Substitutions in a nanobody against a PrcB family protein

The target was a protease complex subunit PrcB family protein from Thermoactinomycetaceae.

Target sequence: MSSQRQRSFEPKFRIISLKEQKKLPLSVTEWVHERKTVRGVSEYRRNKYSYLMISLGSRPNPGYRLELVKVETGRKETAVFVEEKFPLPGRMYPQVVVYPYLLAEVRGPVQVCLIRPDQSVVPFS

Starting nanobody, numbered sequentially along the chain: QVQLVESGGGLVQAGGSLRLSCAASGSISSIEARGWYRQAPGKQRELVAAILKFGMIVYADSVKGRFTLSRDNAKNTVYLQMNSLKPEDTAVYYCNVVIKEIYWGQGTQVTVSS

Co-folded model of the target and the binder:
Amino acid sequence: MSSQRQRSFEPKFRIISLKEQKKLPLSVTEWVHERKTVRGVSEYRRNKYSYLMISLGSRPNPGYRLELVKVETGRKETAVFVEEKFPLPGRMYPQVVVYPYLLAEVRGPVQVCLIRPDQSVVPFS
Amino acid sequence: QVQLVESGGGLVQAGGSLRLSCAASGSISSIEARGWYRQAPGKQRELVAAILKFGMIVYADSVKGRFTLSRDNAKNTVYLQMNSLKPEDTAVYYCNVVIKEIYWGQGTQVTVSS
Repeated sequence: MSSQRQRSFEPKFRIISLKEQKKLPLSVTEWVHERKTVRGVSEYRRNKYSYLMISLGSRPNPGYRLELVKVETGRKETAVFVEEKFPLPGRMYPQVVVYPYLLAEVRGPVQVCLIRPDQSVVPFS
Repeated sequence: QVQLVESGGGLVQAGGSLRLSCAASGSISSIEARGWYRQAPGKQRELVAAILKFGMIVYADSVKGRFTLSRDNAKNTVYLQMNSLKPEDTAVYYCNVVIKEIYWGQGTQVTVSS
């Protein structure tokens, strides 16, 4: 039995919210918890798509954040632009280690780029 | 070491066109990105256009459809064709090359008069 769903418009890159993440299979959530501690880009492959995680690794307080700036989809690949936000000078933060990350569902090759404070665009690493 | 030579800036009336060139020379082993940035007086430098490692070209929203980035690998040069120029495009335009380090050109002034 097949579904007549309009899936031809599935995006090549879709952020998975924290609410949706709670519904993911245990194997995926365990992978997220393990990999979010290491700075970089990680991929968990499935049949038709992958989970992609972009992680800052361990940061000393919640003032460190990772933000999605934009996504550009081309014919053969997707470019994803992220920015690290830093603690505001003079502001107090709880002394709690955090692991800022973004999780996405992706289809096809993805290049993750970091926008630096000077606005230059470099590969995320 | 990488050296960048920019050219093609100048004064042009609104609606006009300019073509910027950025020739790279020196020790180039693996380019991660290269492109054009601009900085207007009192503003932060912003991306205009870049070509990424695997060939994808990205543009700032404000220039899409008007500017075209291209490259000539034989000359190790990228070009920025700027059409339908507006006064708000007035800025110093810088090219860069990203390998492990970021190399910048010295900048070329583009002034668009109304």

All structures and binding effects described here were computed, and none was measured.

The first candidate, V58G, was predicted to weaken binding greatly. In the starting design, Val58 in CDR2 rested against the target's Glu72 and Phe81. Glycine left no side chain to cover that aromatic ring, a likely reason why the nanobody could no longer be placed reliably. The starting design remained the current lead.

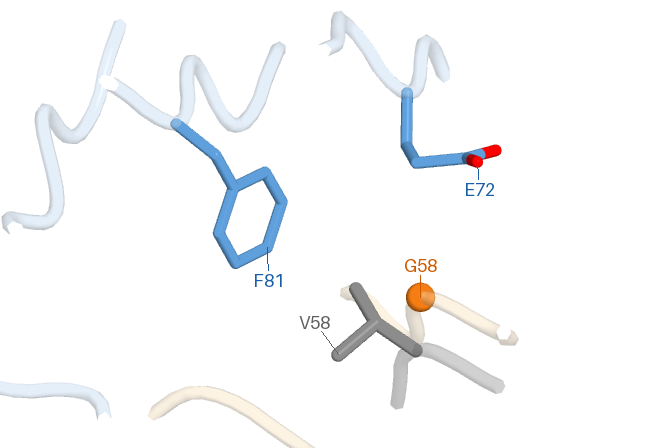
V58G beside target Glu72 and Phe81, with the old side chain in gray, the new one in orange and target residues in blue. Only one of the repeated predictions is pictured each time, with dashes for its possible hydrogen bonds; the text goes by what most predictions agree on, which may be fewer bonds.

With L52T/N96M, predicted binding was much weaker. Leu52 in CDR2 had lain against the target's Gln111 and Cys113, while Asn96 in CDR3 only grazed target Ser120. The shorter, more polar threonine may have given up useful packing, but the modelled complex was too uncertain to show this, and Met96 could share the blame.

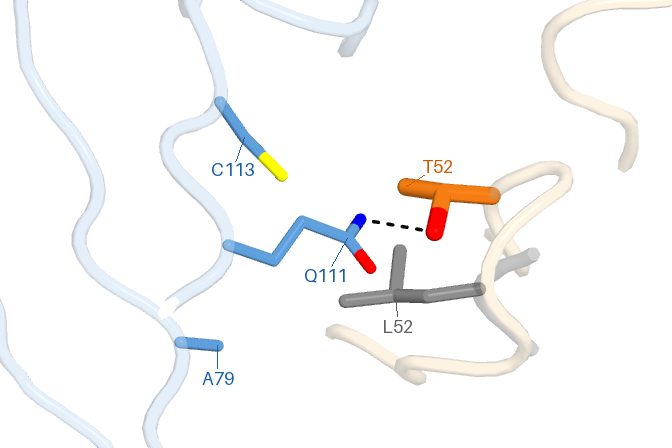
L52T near target Ala79, Gln111 and Cys113.

The CDR3 pair N96T/V98I was computed to be strongly unfavorable. Val98 had contacted the target's Val122, close to where Asn96 met target Ser120. Isoleucine adds only one carbon and threonine adds a branch near the backbone, so crowding was conceivable, although no dependable binding geometry emerged to explain the loss.

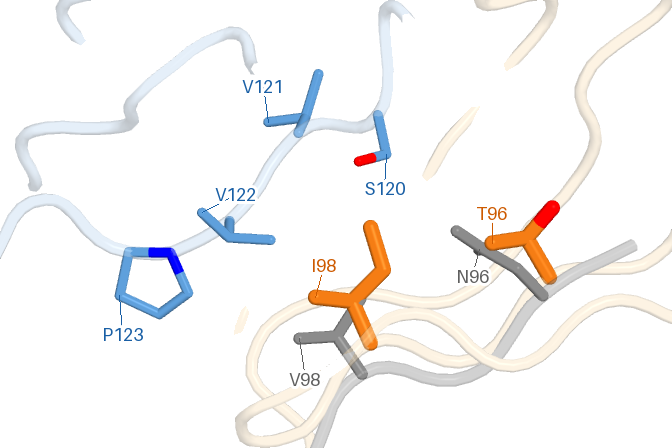
N96T/V98I overlaid on the earlier design's pose, beside target Ser120 through Pro123.

M56D/V58L, both in CDR2, gave much weaker predicted binding. Met56 had stretched across the target's Glu72, Thr73, Glu77 and Ala79. Aspartate would bring a negative charge near both glutamates, and leucine might not fit against target Phe81 as valine had. Neither idea could be checked, since the candidate's position on the target was unresolved.

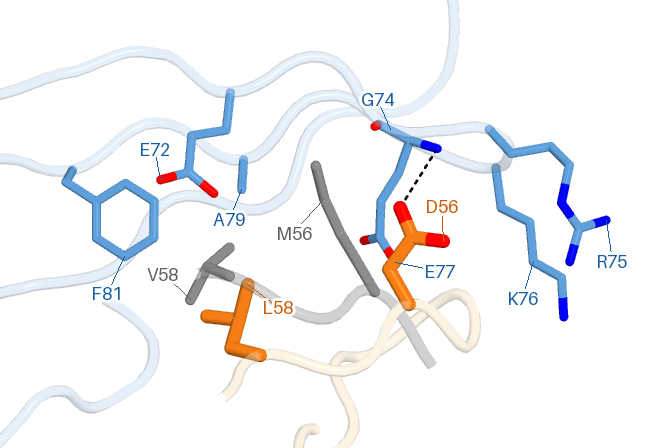
M56D/V58L with target Glu72, Glu77, Ala79 and Phe81.

V98R/I102T was predicted to weaken binding. Val98 and Ile102 in CDR3 had both covered the target's Val122, with Ile102 also reaching target Arg116. The new complex was poorly defined, but a charged and a polar side chain were plausibly worse partners for that valine, and Arg116 may have repelled the incoming arginine.

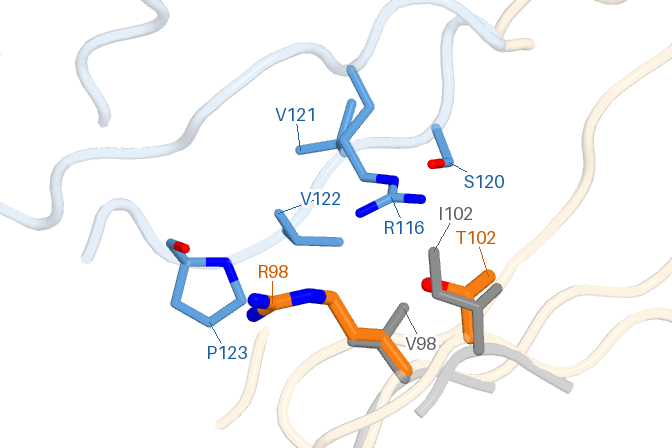
V98R/I102T superimposed on the earlier design's pose, near target Arg116 and Val122.

K53R left predicted binding essentially unchanged. Lys53 in CDR2 had brushed the target's Gln111, and arginine kept the positive charge while making similarly light contact with target Gln111 and Pro123. The substitution was not retained, and the starting design was still the current lead.

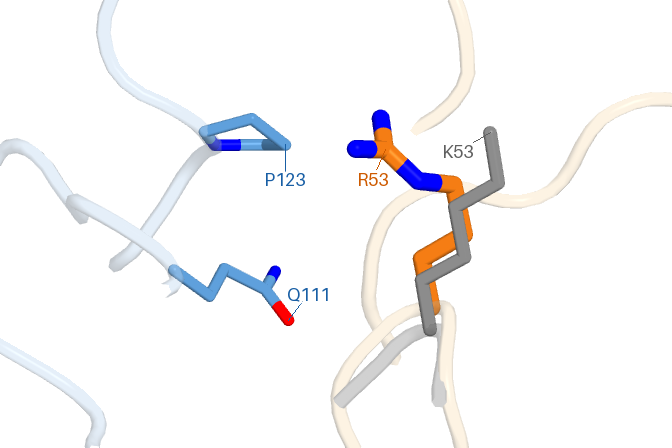
K53R beside target Gln111 and Pro123.

For N96R/I102V, the computed effect was very unfavorable. A long, charged side chain replaced the small Asn96 next to the target's Ser120, and position 102 lost a carbon where it had met target Arg116 and Val122. Arginine was the more drastic change chemically, but without a trustworthy structure or single substitutions, the cause stayed open.

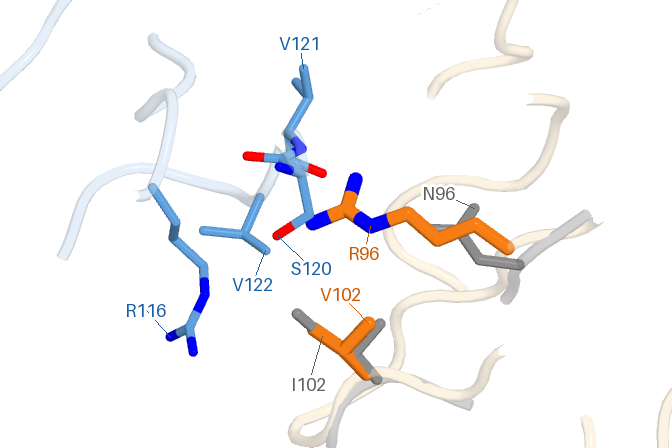
N96R/I102V laid onto the earlier design's pose, with target Arg116, Ser120 and Val122.

E32I/M56I was predicted to weaken binding sharply. Glu32 in CDR1 had leaned on the target's Pro123, and Met56 on the patch around target Glu72 and Ala79. Isoleucine, branched near the backbone, may have been unable to follow that surface as methionine did. The nanobody had no clear placement, however, and a cost at position 32 could not be excluded.

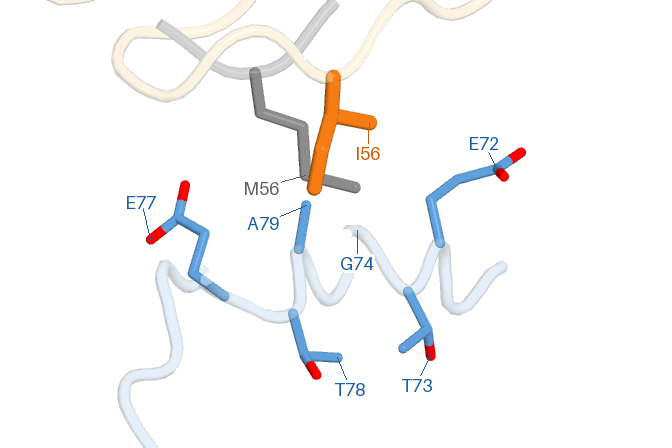
M56I among target Glu72, Thr73, Glu77 and Ala79.

With E32V/K53R, predicted binding was stronger, and this candidate became the current lead. Val32 kept the contact with the target's Pro123, the backbone of Arg53 formed a hydrogen bond to target Gln111, and framework Asp61 gained a salt bridge to target Lys70. Because K53R alone had made little difference, the gain probably depended on Val32, by itself or together with Arg53. A small nonpolar side chain would be expected to suit a proline ring better than a carboxylate does.

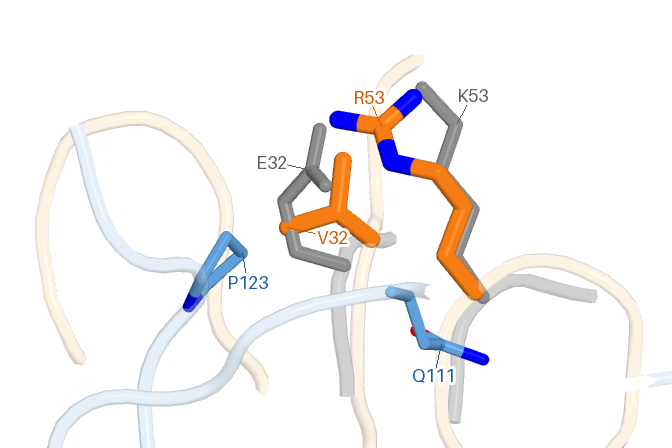
E32V/K53R next to target Gln111 and Pro123.

A33I, made on that background, was predicted to strengthen binding greatly. Ala33 in CDR1 had made no consistent contact, whereas isoleucine reached the target's Val121, Val122 and Pro123. The larger side chain presumably buried a nonpolar stretch of strand that alanine was too short to cover. The current lead now carried E32V/A33I/K53R.

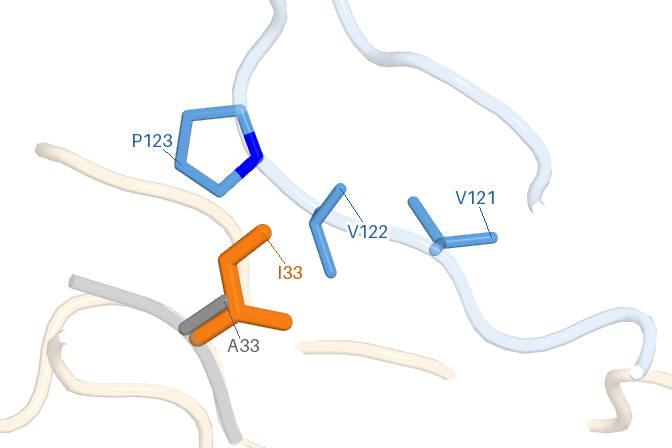
A33I with target Val121, Val122 and Pro123.

L52R/M56L was computed to be highly unfavorable relative to the current lead. Arginine put a charge where Leu52 had covered the target's Gln111 and Cys113, and leucine put a branch where Met56 had lain near target Glu72 and Ala79. Either might have disrupted CDR2 packing, and no reliable arrangement of the complex was found.

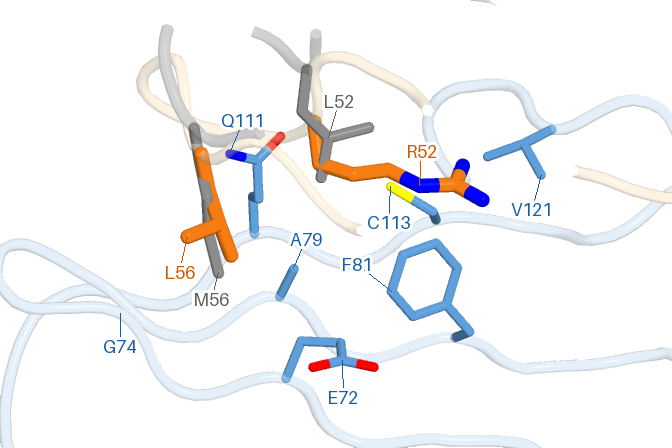
L52R/M56L overlaid on the earlier design's pose, near target Glu72, Ala79, Gln111 and Cys113.

M56F made no appreciable difference to predicted binding and was not carried forward. Phenylalanine kept the contacts with the target's Glu72, Glu77 and Ala79, and exchanged Thr73 for Gly74 and Thr78. The site apparently had room for a ring, so methionine itself was not essential.

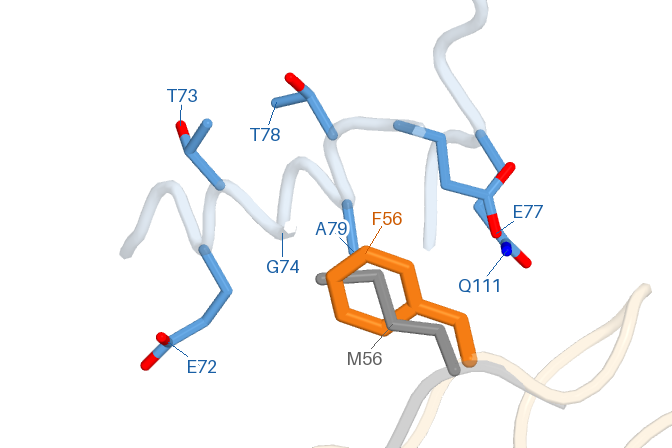
M56F beside target Glu72, Gly74, Glu77, Thr78 and Ala79.

Predicted binding for L52N/N96L was far weaker. Asparagine replaced the nonpolar surface that Leu52 had offered to the target's Gln111 and Cys113, while leucine replaced the binder's amide near target Ser120. The binding mode became uncertain. Lost packing at position 52 would fit the threonine and arginine candidates too, although each of these also carried a second substitution.

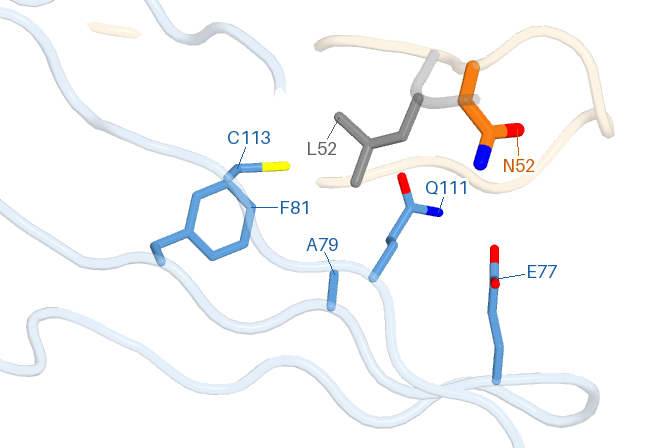
L52N superimposed on the earlier design's pose, with target Phe81, Gln111 and Cys113.

R53G/I102A was computed to be unfavorable. Gly53 preserved the hydrogen bond to the target's Gln111, which needed only the backbone, but Ala102 lost contact with target Val122 and scarcely reached Arg116. Elsewhere, the binder's Phe54 settled against target Glu77 and Gln111, while its Leu52 lost contact with Gln111. Reduced CDR3 packing or a more flexible CDR2 could have accounted for the result.

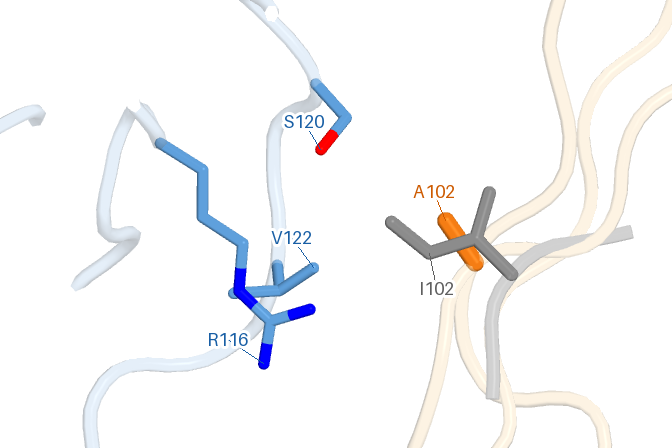
I102A near target Arg116, Ser120 and Val122.

G55D/I102V was predicted to strengthen binding, and both substitutions joined the current lead. Position 55 in CDR2 made no persistent target contact before or after, and Val102 only skimmed the target's Arg116, Ser120 and Val122. The binder's Phe54 gained contact with target Glu77 and its Met56 with target Thr78, while its Ile33 lost target Val121. Aspartate may have reshaped or stiffened CDR2, but the contacts did not clearly explain the gain, and neither substitution was tested alone.

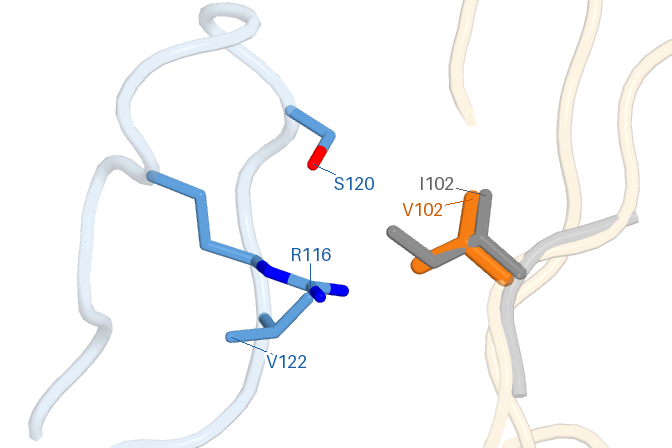
I102V beside target Arg116, Ser120 and Val122.

F54M was computed to be roughly neutral, leaving the current lead in place. Methionine at this CDR2 position lay against the target's Glu77 as phenylalanine had, suggesting that the contact did not require an aromatic ring.

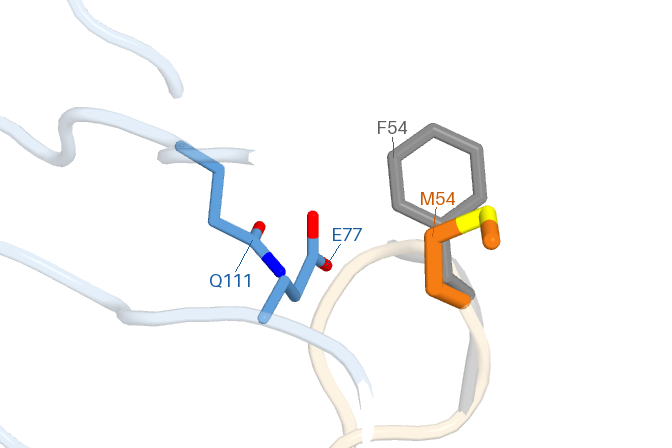
F54M with target Glu77 and Gln111.

The best design overall carried E32V/A33I/K53R/G55D/I102V. Its predicted binding was much stronger than that of the starting nanobody, and its interface was modelled with confidence.

Final sequence: QVQLVESGGGLVQAGGSLRLSCAASGSISSIVIRGWYRQAPGKQRELVAAILRFDMIVYADSVKGRFTLSRDNAKNTVYLQMNSLKPEDTAVYYCNVVIKEVYWGQGTQVTVSS

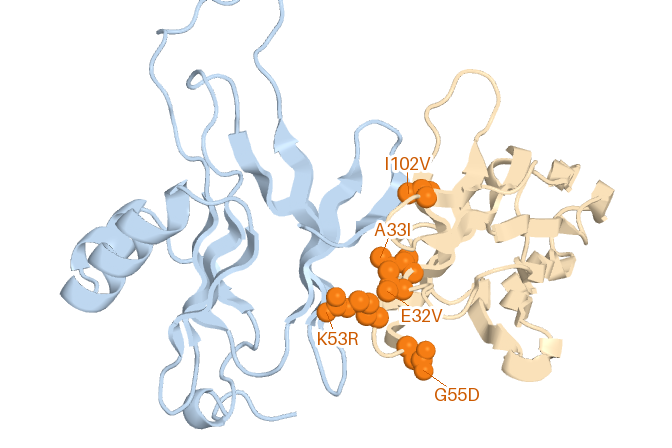
The final complex, with the target in pale blue, the nanobody in pale orange and the side chains that differ from the start as orange spheres.

Taken together, the predictions favored nonpolar coverage of the target's strand around Val122 and Pro123, supplied by the binder's Val32, Ile33 and Val98. Isoleucine at 33 was the clearest single gain. In CDR2, they favored keeping Leu52 against target Gln111 and Cys113, Val58 against target Glu72 and Phe81, and methionine or phenylalanine at 54 and 56, near target Glu77. Asp55 and Val102 were favorable as a pair, despite little direct contact.

Polar interactions completed the modelled interface. The backbones of the binder's Arg53 and Tyr59 formed hydrogen bonds to target Gln111 and Lys70, respectively. In the framework, Tyr37 hydrogen-bonded to the backbone of target Val121, Lys64 formed a salt bridge with target Glu72, Gln44 met target Gln119, and Tyr37 and Trp104 both touched target Ser120. These framework positions were never varied, so their importance was untested.

The predictions argued most directly against removing the side chain at binder position 58. More tentatively, because the evidence came from paired substitutions, they disfavored polar or charged residues at 52, aspartate or branched aliphatic residues at 56, larger residues at 98, alanine or threonine at 102, and replacing Asn96, light though its contact was.